Designing a nanobody against a putative lactoylglutathione lyase relative

The target is a putative enzyme related to lactoylglutathione lyase, from a Methanofollis species; the sequence used may be one domain of it. The binder is a 120-residue nanobody.

Target sequence: MPTVTWFEIPAADTGRAKKFYQSLFGWKVRPFPAEFKEDFWMVETGGEVGGDLFRREAPDQQMMIYIDVPSIEAYLQRVVDLGGQVLTGKTEVPGMGFLAVCEDTEKNRFGLWEGAGGSGE

Starting nanobody: QVQLQESGGGLVQAGGSLRLSCAASGSTSSINNMGWYRQAPGKEREFVAGILGGSRTVYADSVKGRFTISRDNDTVYLQMNSLKPEDTAVYYCAANKSRGYLGAFIFDYWGQGTQVTVSS

Here is the predicted structure of the unmutated complex.
């Protein structure tokens, strides 16, 4: 069953957003290991779903969720059949899997995720 | 409003090398990630290499150890060594302004492509 696997939270001020989510939900918001600048954080919720918090580059950039699916190709076809649109087709994320970006019938963007090695089951 | 221009493609014998370049112009100060994709005839476009946040390099398994991505300001390079006929494709430069972890792989700006042909 497809479920949310990752989320991304844009913020104008990532320090302010970190404090907000840590105080409100008790989430752990910590730097990614190595190589990322301080305006980029890993968000751990205590469950299996985590995300990142990053500095917004455009004022209208919104939260993004990624939904784990067994096959991006099959779900892209279903998105179109159901009246949505494909914005970015299947794209490799090296060493991790594949993503795609879609728009639903309400103009909301969302991601599809397919794990490397067929992680669907 | 970013424009990308690839150069350096061509015909090369198997085992040879090529160096691709891609210059970005326009609103380049906010470009965060750059990368290379390729598309062989009859196949889908596939990821080759990326340089994320200016320093983190990632590679497709098929090119690890043979290809090296690097970036100098708004120009990204792809050094391709030990080329194989399977590397024959149109190579596309890509860029985005995303600072998200997965969003870094959602490219908004694309070049026109440069042909690389590896003969046996």

The site lies mostly on the target's strands, mixing aromatic residues (W6, F40, Y66, W113) with acidic ones (E8, D39, D52), and extends to loop residues such as E57 and P94. Numbering runs sequentially along each chain, without an antibody numbering scheme.

All structures and binding outcomes here are computed predictions, with no measurements behind them. Every replacement is made in the nanobody, on the best design so far, and judged against that design.

1. Problem: F105 in CDR3 rests against target V93 and P94. What does F105M do?

Solution: The candidate ranks worse and is set aside. It has no reliable modelled pose, so any explanation is tentative, but flexible methionine may cover this hydrophobic patch less well than a flat ring.

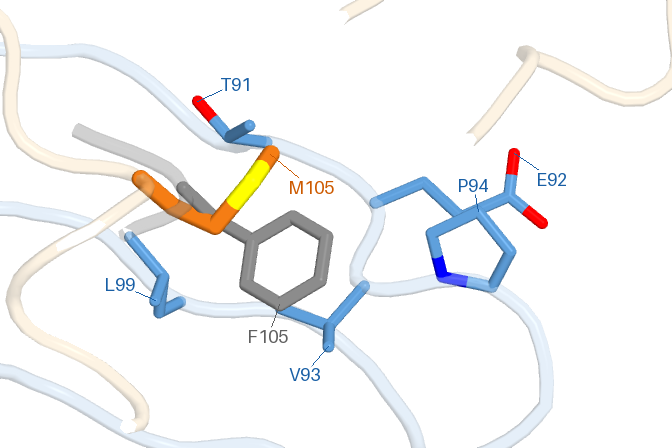
F105M near target V93 and P94, with the old side chain gray, the new one orange and target residues blue. In every panel, a dashed line is a polar contact in that particular model; the text goes by what most predictions agree on, which may be fewer bonds.

2. Problem: L102 in CDR3 nestles among target W6, Y66 and W113, and its backbone hydrogen-bonds to target E8. How does L102T fare?

Solution: Predicted affinity falls, and the nanobody cannot be placed with confidence. Threonine is probably too short and polar for these aromatic surroundings. L102 stays.

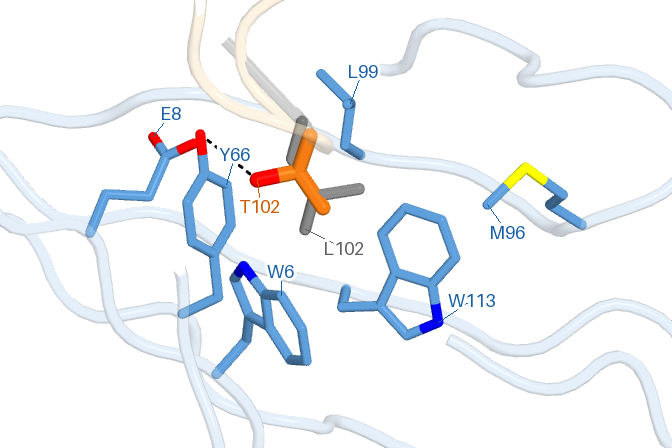
L102T with target W6, E8, Y66 and W113.

3. Problem: G103 in CDR3 makes a backbone hydrogen bond to target E8. What happens with G103F?

Solution: This is a predicted loss, so glycine is retained. The pose is uncertain, though a rigid, nonpolar ring is plausibly a poor neighbor for the glutamate's charge.

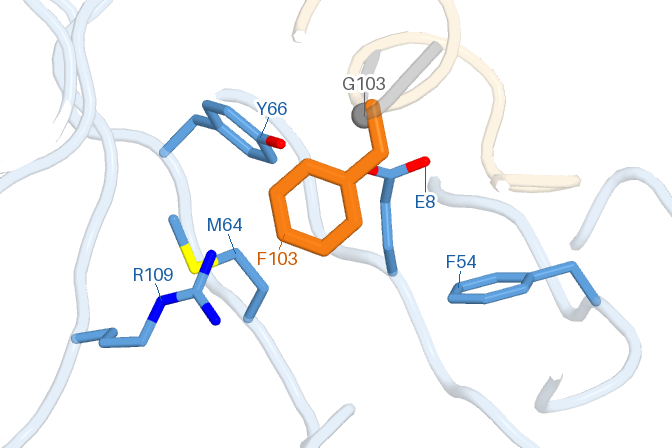
G103F beside target E8, F54 and Y66.

4. Problem: Nanobody F105 lies on target V93 and P94. How does F105L compare?

Solution: Leucine ranks worse and is dropped. As with methionine, no dependable pose emerges. Together they suggest that being hydrophobic is not enough here, and that a broad aromatic face matters.

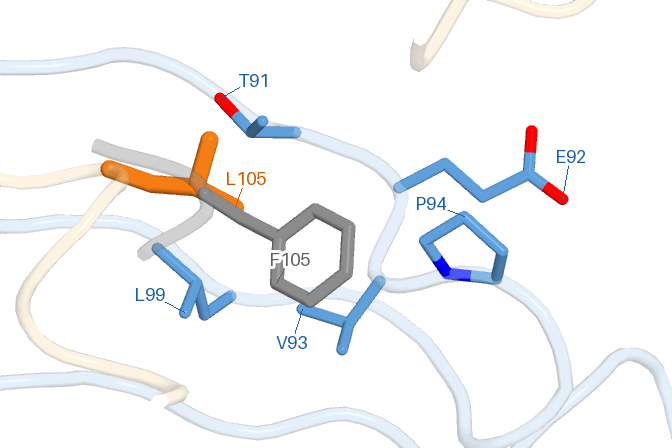
F105L near target V93, P94 and L99.

5. Problem: G100 in CDR3 only grazes target E8, F40, D52 and F54. What is the effect of G100W?

Solution: The replacement is predicted to diminish binding and is discarded. The model settles on no convincing arrangement, perhaps because the loop runs too close to the target to admit a large side chain.

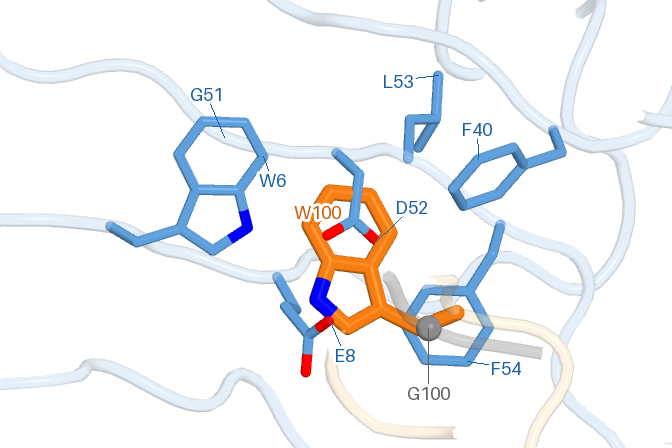
G100W laid onto the earlier design's pose, with target E8, F40, D52 and F54.

6. Problem: K97 in CDR3 makes only glancing contact with target E57. What does K97H change?

Solution: Predicted affinity holds about level, and the starting design remains the best design so far. Histidine brushes E57 just as lightly, suggesting that neither side chain contributes much.

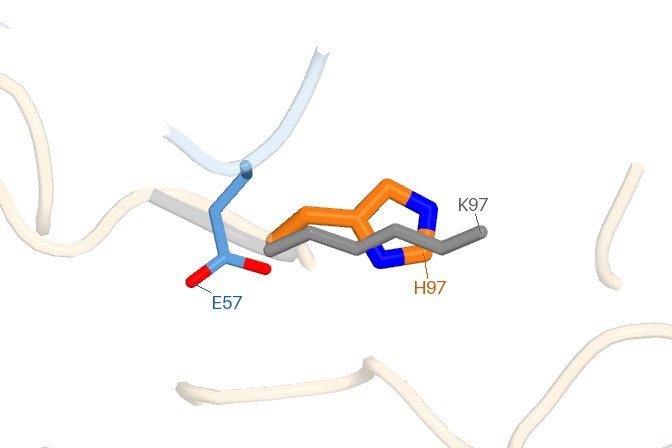
K97H near target E57.

7. Problem: Nanobody F105 still covers target V93 and P94. Where does F105W rank?

Solution: It ranks better and is carried forward. Tryptophan touches the same two residues, while framework Y37 loses its contact with target T91. The larger ring probably covers the valine and proline more fully, consistent with the poorer showing of methionine and leucine.

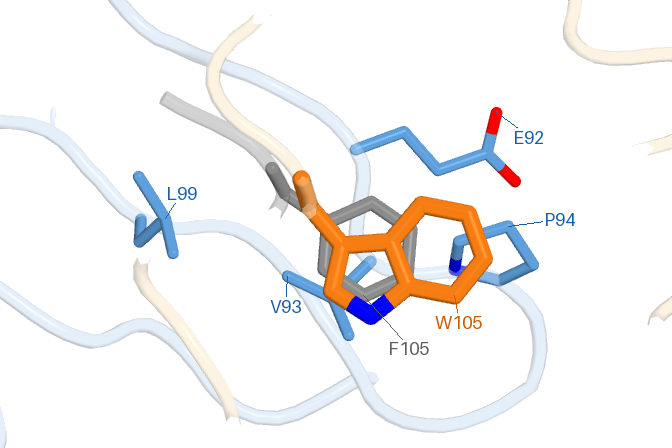
F105W with target E92, V93, P94 and L99.

8. Problem: Y101 in CDR3 contacts target W6, F32, F40, D52 and M96, with backbone hydrogen bonds to target E8 and D52. What follows from Y101E?

Solution: Predicted affinity falls sharply, and Y101 is kept. No trustworthy pose remains. The likely cost is twofold: a well-surrounded ring disappears, and a negative charge arrives near two acidic target residues.

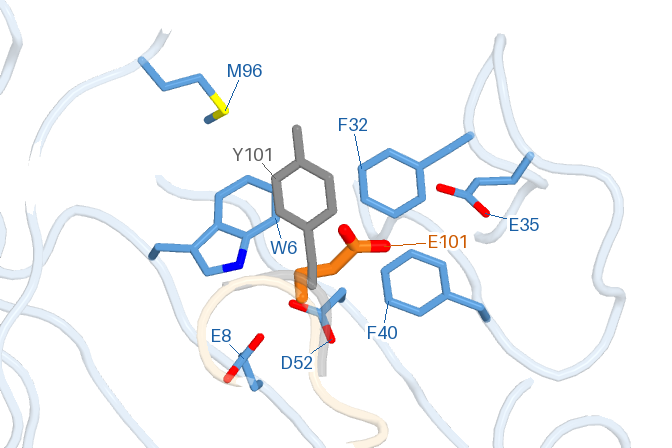
Y101E laid onto the earlier design's pose, with target W6, E8, F32 and D52.

9. Problem: R56 in CDR2 leans on target E35. How does R56W perform?

Solution: A large predicted gain makes this the best design so far. W56 sits against target F32, P33 and F40. Nanobody L52 and A104 also reach target F40, and S55 meets target F36, although Y101 loses target F40 and L102 loses target W113. The indole probably suits this cluster of rings better than charged arginine does, drawing CDR2 into the interface.

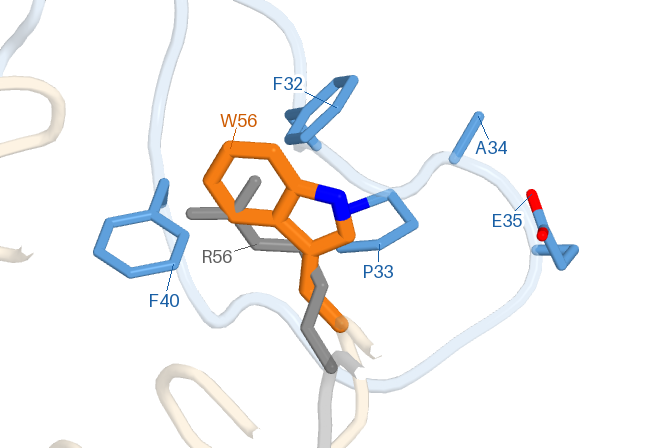
R56W with target F32, P33, E35 and F40.

10. Problem: In the current design, nanobody G103 is only in faint contact with target E8. What does G103Q bring?

Solution: It is predicted to boost binding and joins F105W and R56W. Glutamine lies along E8 and hydrogen-bonds to it. Nanobody L102 regains target W113, while S55 leaves target F36. A flexible amide can partner a carboxylate as phenylalanine cannot, which may explain the contrast, though G103F was tried on an earlier design.

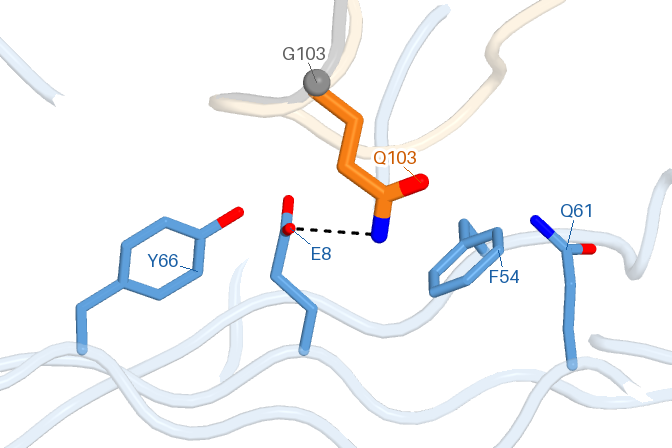
G103Q with target E8, F54, Q61 and Y66.

11. Problem: Nanobody G100 skims target E8, F40, D52 and F54. How does G100M turn out?

Solution: The candidate ranks far worse and is not kept. Methionine reaches F54, but the pose shifts: nanobody L52 loses target F40, and G54 and S55 lose their backbone hydrogen bonds to target D39. As with tryptophan, added bulk here seems to disturb how the nanobody sits.

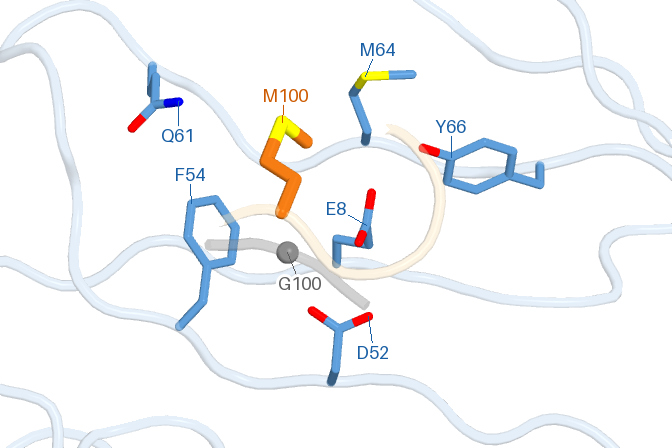
G100M among target E8, D52, F54 and Y66.

12. Problem: N33 in CDR1 lightly touches target F40. What comes of N33L?

Solution: Predicted affinity drops steeply, so N33 stays. Leucine finds no steady target contact and the nanobody moves. Its N32 now meets target F40 and its S98 meets target E57 and Q61, but G54 and S55 lose their hydrogen bonds to target D39. Asparagine may support the loop arrangement indirectly; its own contacts do not explain the loss.

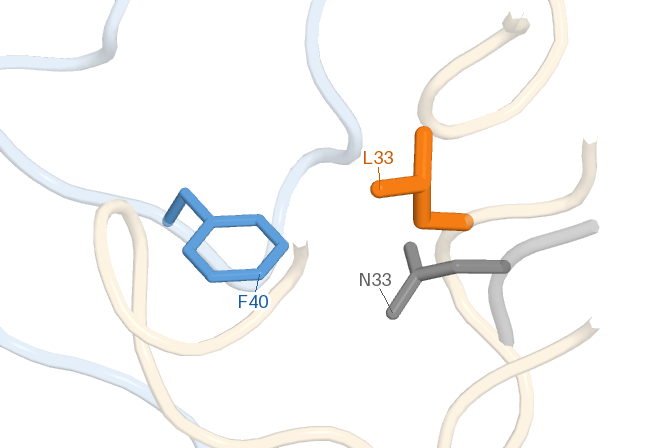
N33L near target F40.

13. Problem: S55 in CDR2 rests on target K37 and hydrogen-bonds to target D39 through both backbone and side chain. What does S55T do?

Solution: The result is a predicted loss, and serine is retained. Threonine merely grazes target E35, and neighboring G54 also loses its bond to target D39. The hydroxyl is still there, so the added methyl branch probably disrupts the local fit.

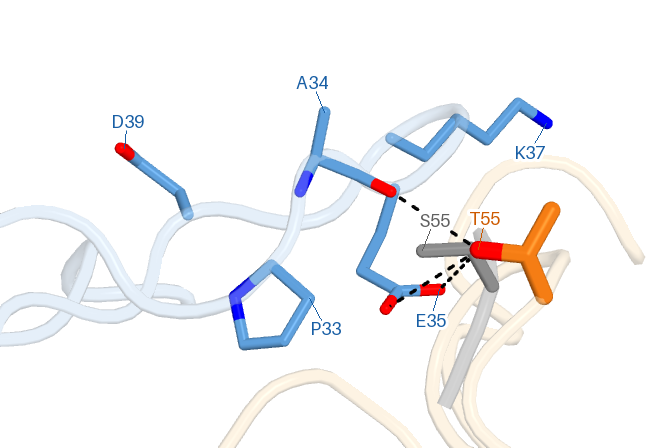
S55T with target E35, K37 and D39.

14. Problem: Nanobody S55 keeps its contacts with target K37 and D39. How does S55V compare?

Solution: Valine ranks far worse and is set aside. It settles against target F36, and the bonds to D39 from nanobody positions 54 and 55 are gone. It shares threonine's branching but lacks a hydroxyl, which may account for the larger loss.

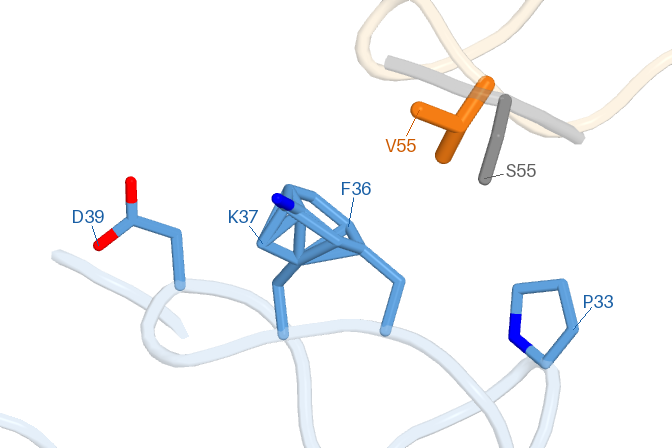
S55V with target F36, K37 and D39.

15. Problem: S98 in CDR3 sits at the fringe of target E57. What is the effect of S98D?

Solution: It is predicted to diminish binding greatly and is discarded. Aspartate only brushes target Q61, and over in CDR2, S55 loses its hydrogen bonds to target D39. Repulsion from E57 is a plausible cause, though the contacts do not establish it.

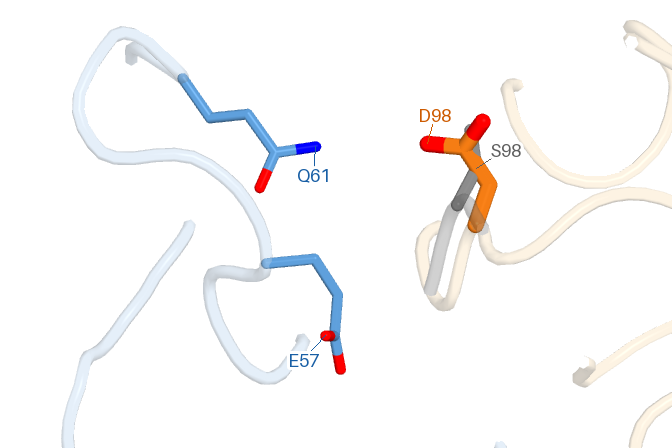
S98D near target E57 and Q61.

16. Problem: Nanobody L102 contacts target W6, Y66 and W113 and bonds to target E8 through its backbone. Where does L102W rank?

Solution: It ranks far worse, so leucine stays. Tryptophan keeps all those contacts and adds target L99, leaving the predicted loss unexplained by contacts alone. With threonine also ranking worse, this pocket may favor a medium-sized hydrophobic side chain.

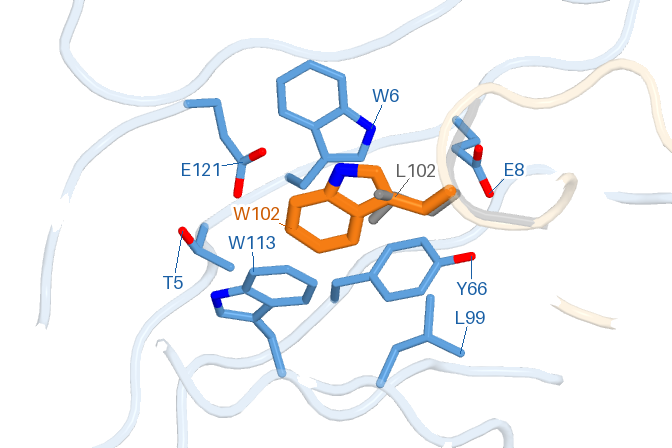
L102W with target W6, Y66, L99 and W113.

The best design overall is R56W/G103Q/F105W. It ranks far better than the start, and its interface is predicted with confidence.

Final nanobody: QVQLQESGGGLVQAGGSLRLSCAASGSTSSINNMGWYRQAPGKEREFVAGILGGSWTVYADSVKGRFTISRDNDTVYLQMNSLKPEDTAVYYCAANKSRGYLQAWIFDYWGQGTQVTVSS

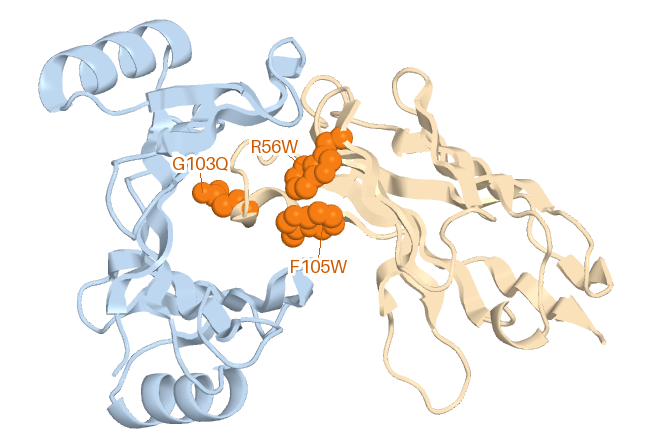
The final complex, with the target pale blue, the nanobody pale orange and side chains that differ from the start as orange spheres.

What does this target want from a binder? The predictions favor an interface carried by CDR3 and CDR2. In CDR3, that means tyrosine at 101 against target W6, F32 and M96, leucine at 102 among target W6, Y66 and W113, and a broad aromatic at 105 over target V93 and P94. Target E8 takes hydrogen bonds from the backbone of nanobody 101 and 102 and from glutamine at 103.

In CDR2, the predictions favor tryptophan at 56 against target F32, P33 and F40, and a small, unbranched serine at 55, with the backbone of 54 to 56 bonding to target D39. Nanobody F47, V58, R99 and I106 also contact the target, but were never varied.

The predictions argue against bulk at nanobody position 100, acidic side chains at 98 or 101, branching at 55, leucine at 33, phenylalanine at 103, methionine or leucine at 105, and threonine or tryptophan at 102. Light contact is no guarantee of freedom to change: position 97 tolerates histidine, but the replacements tried at 33, 98 and 100 all lower predicted affinity.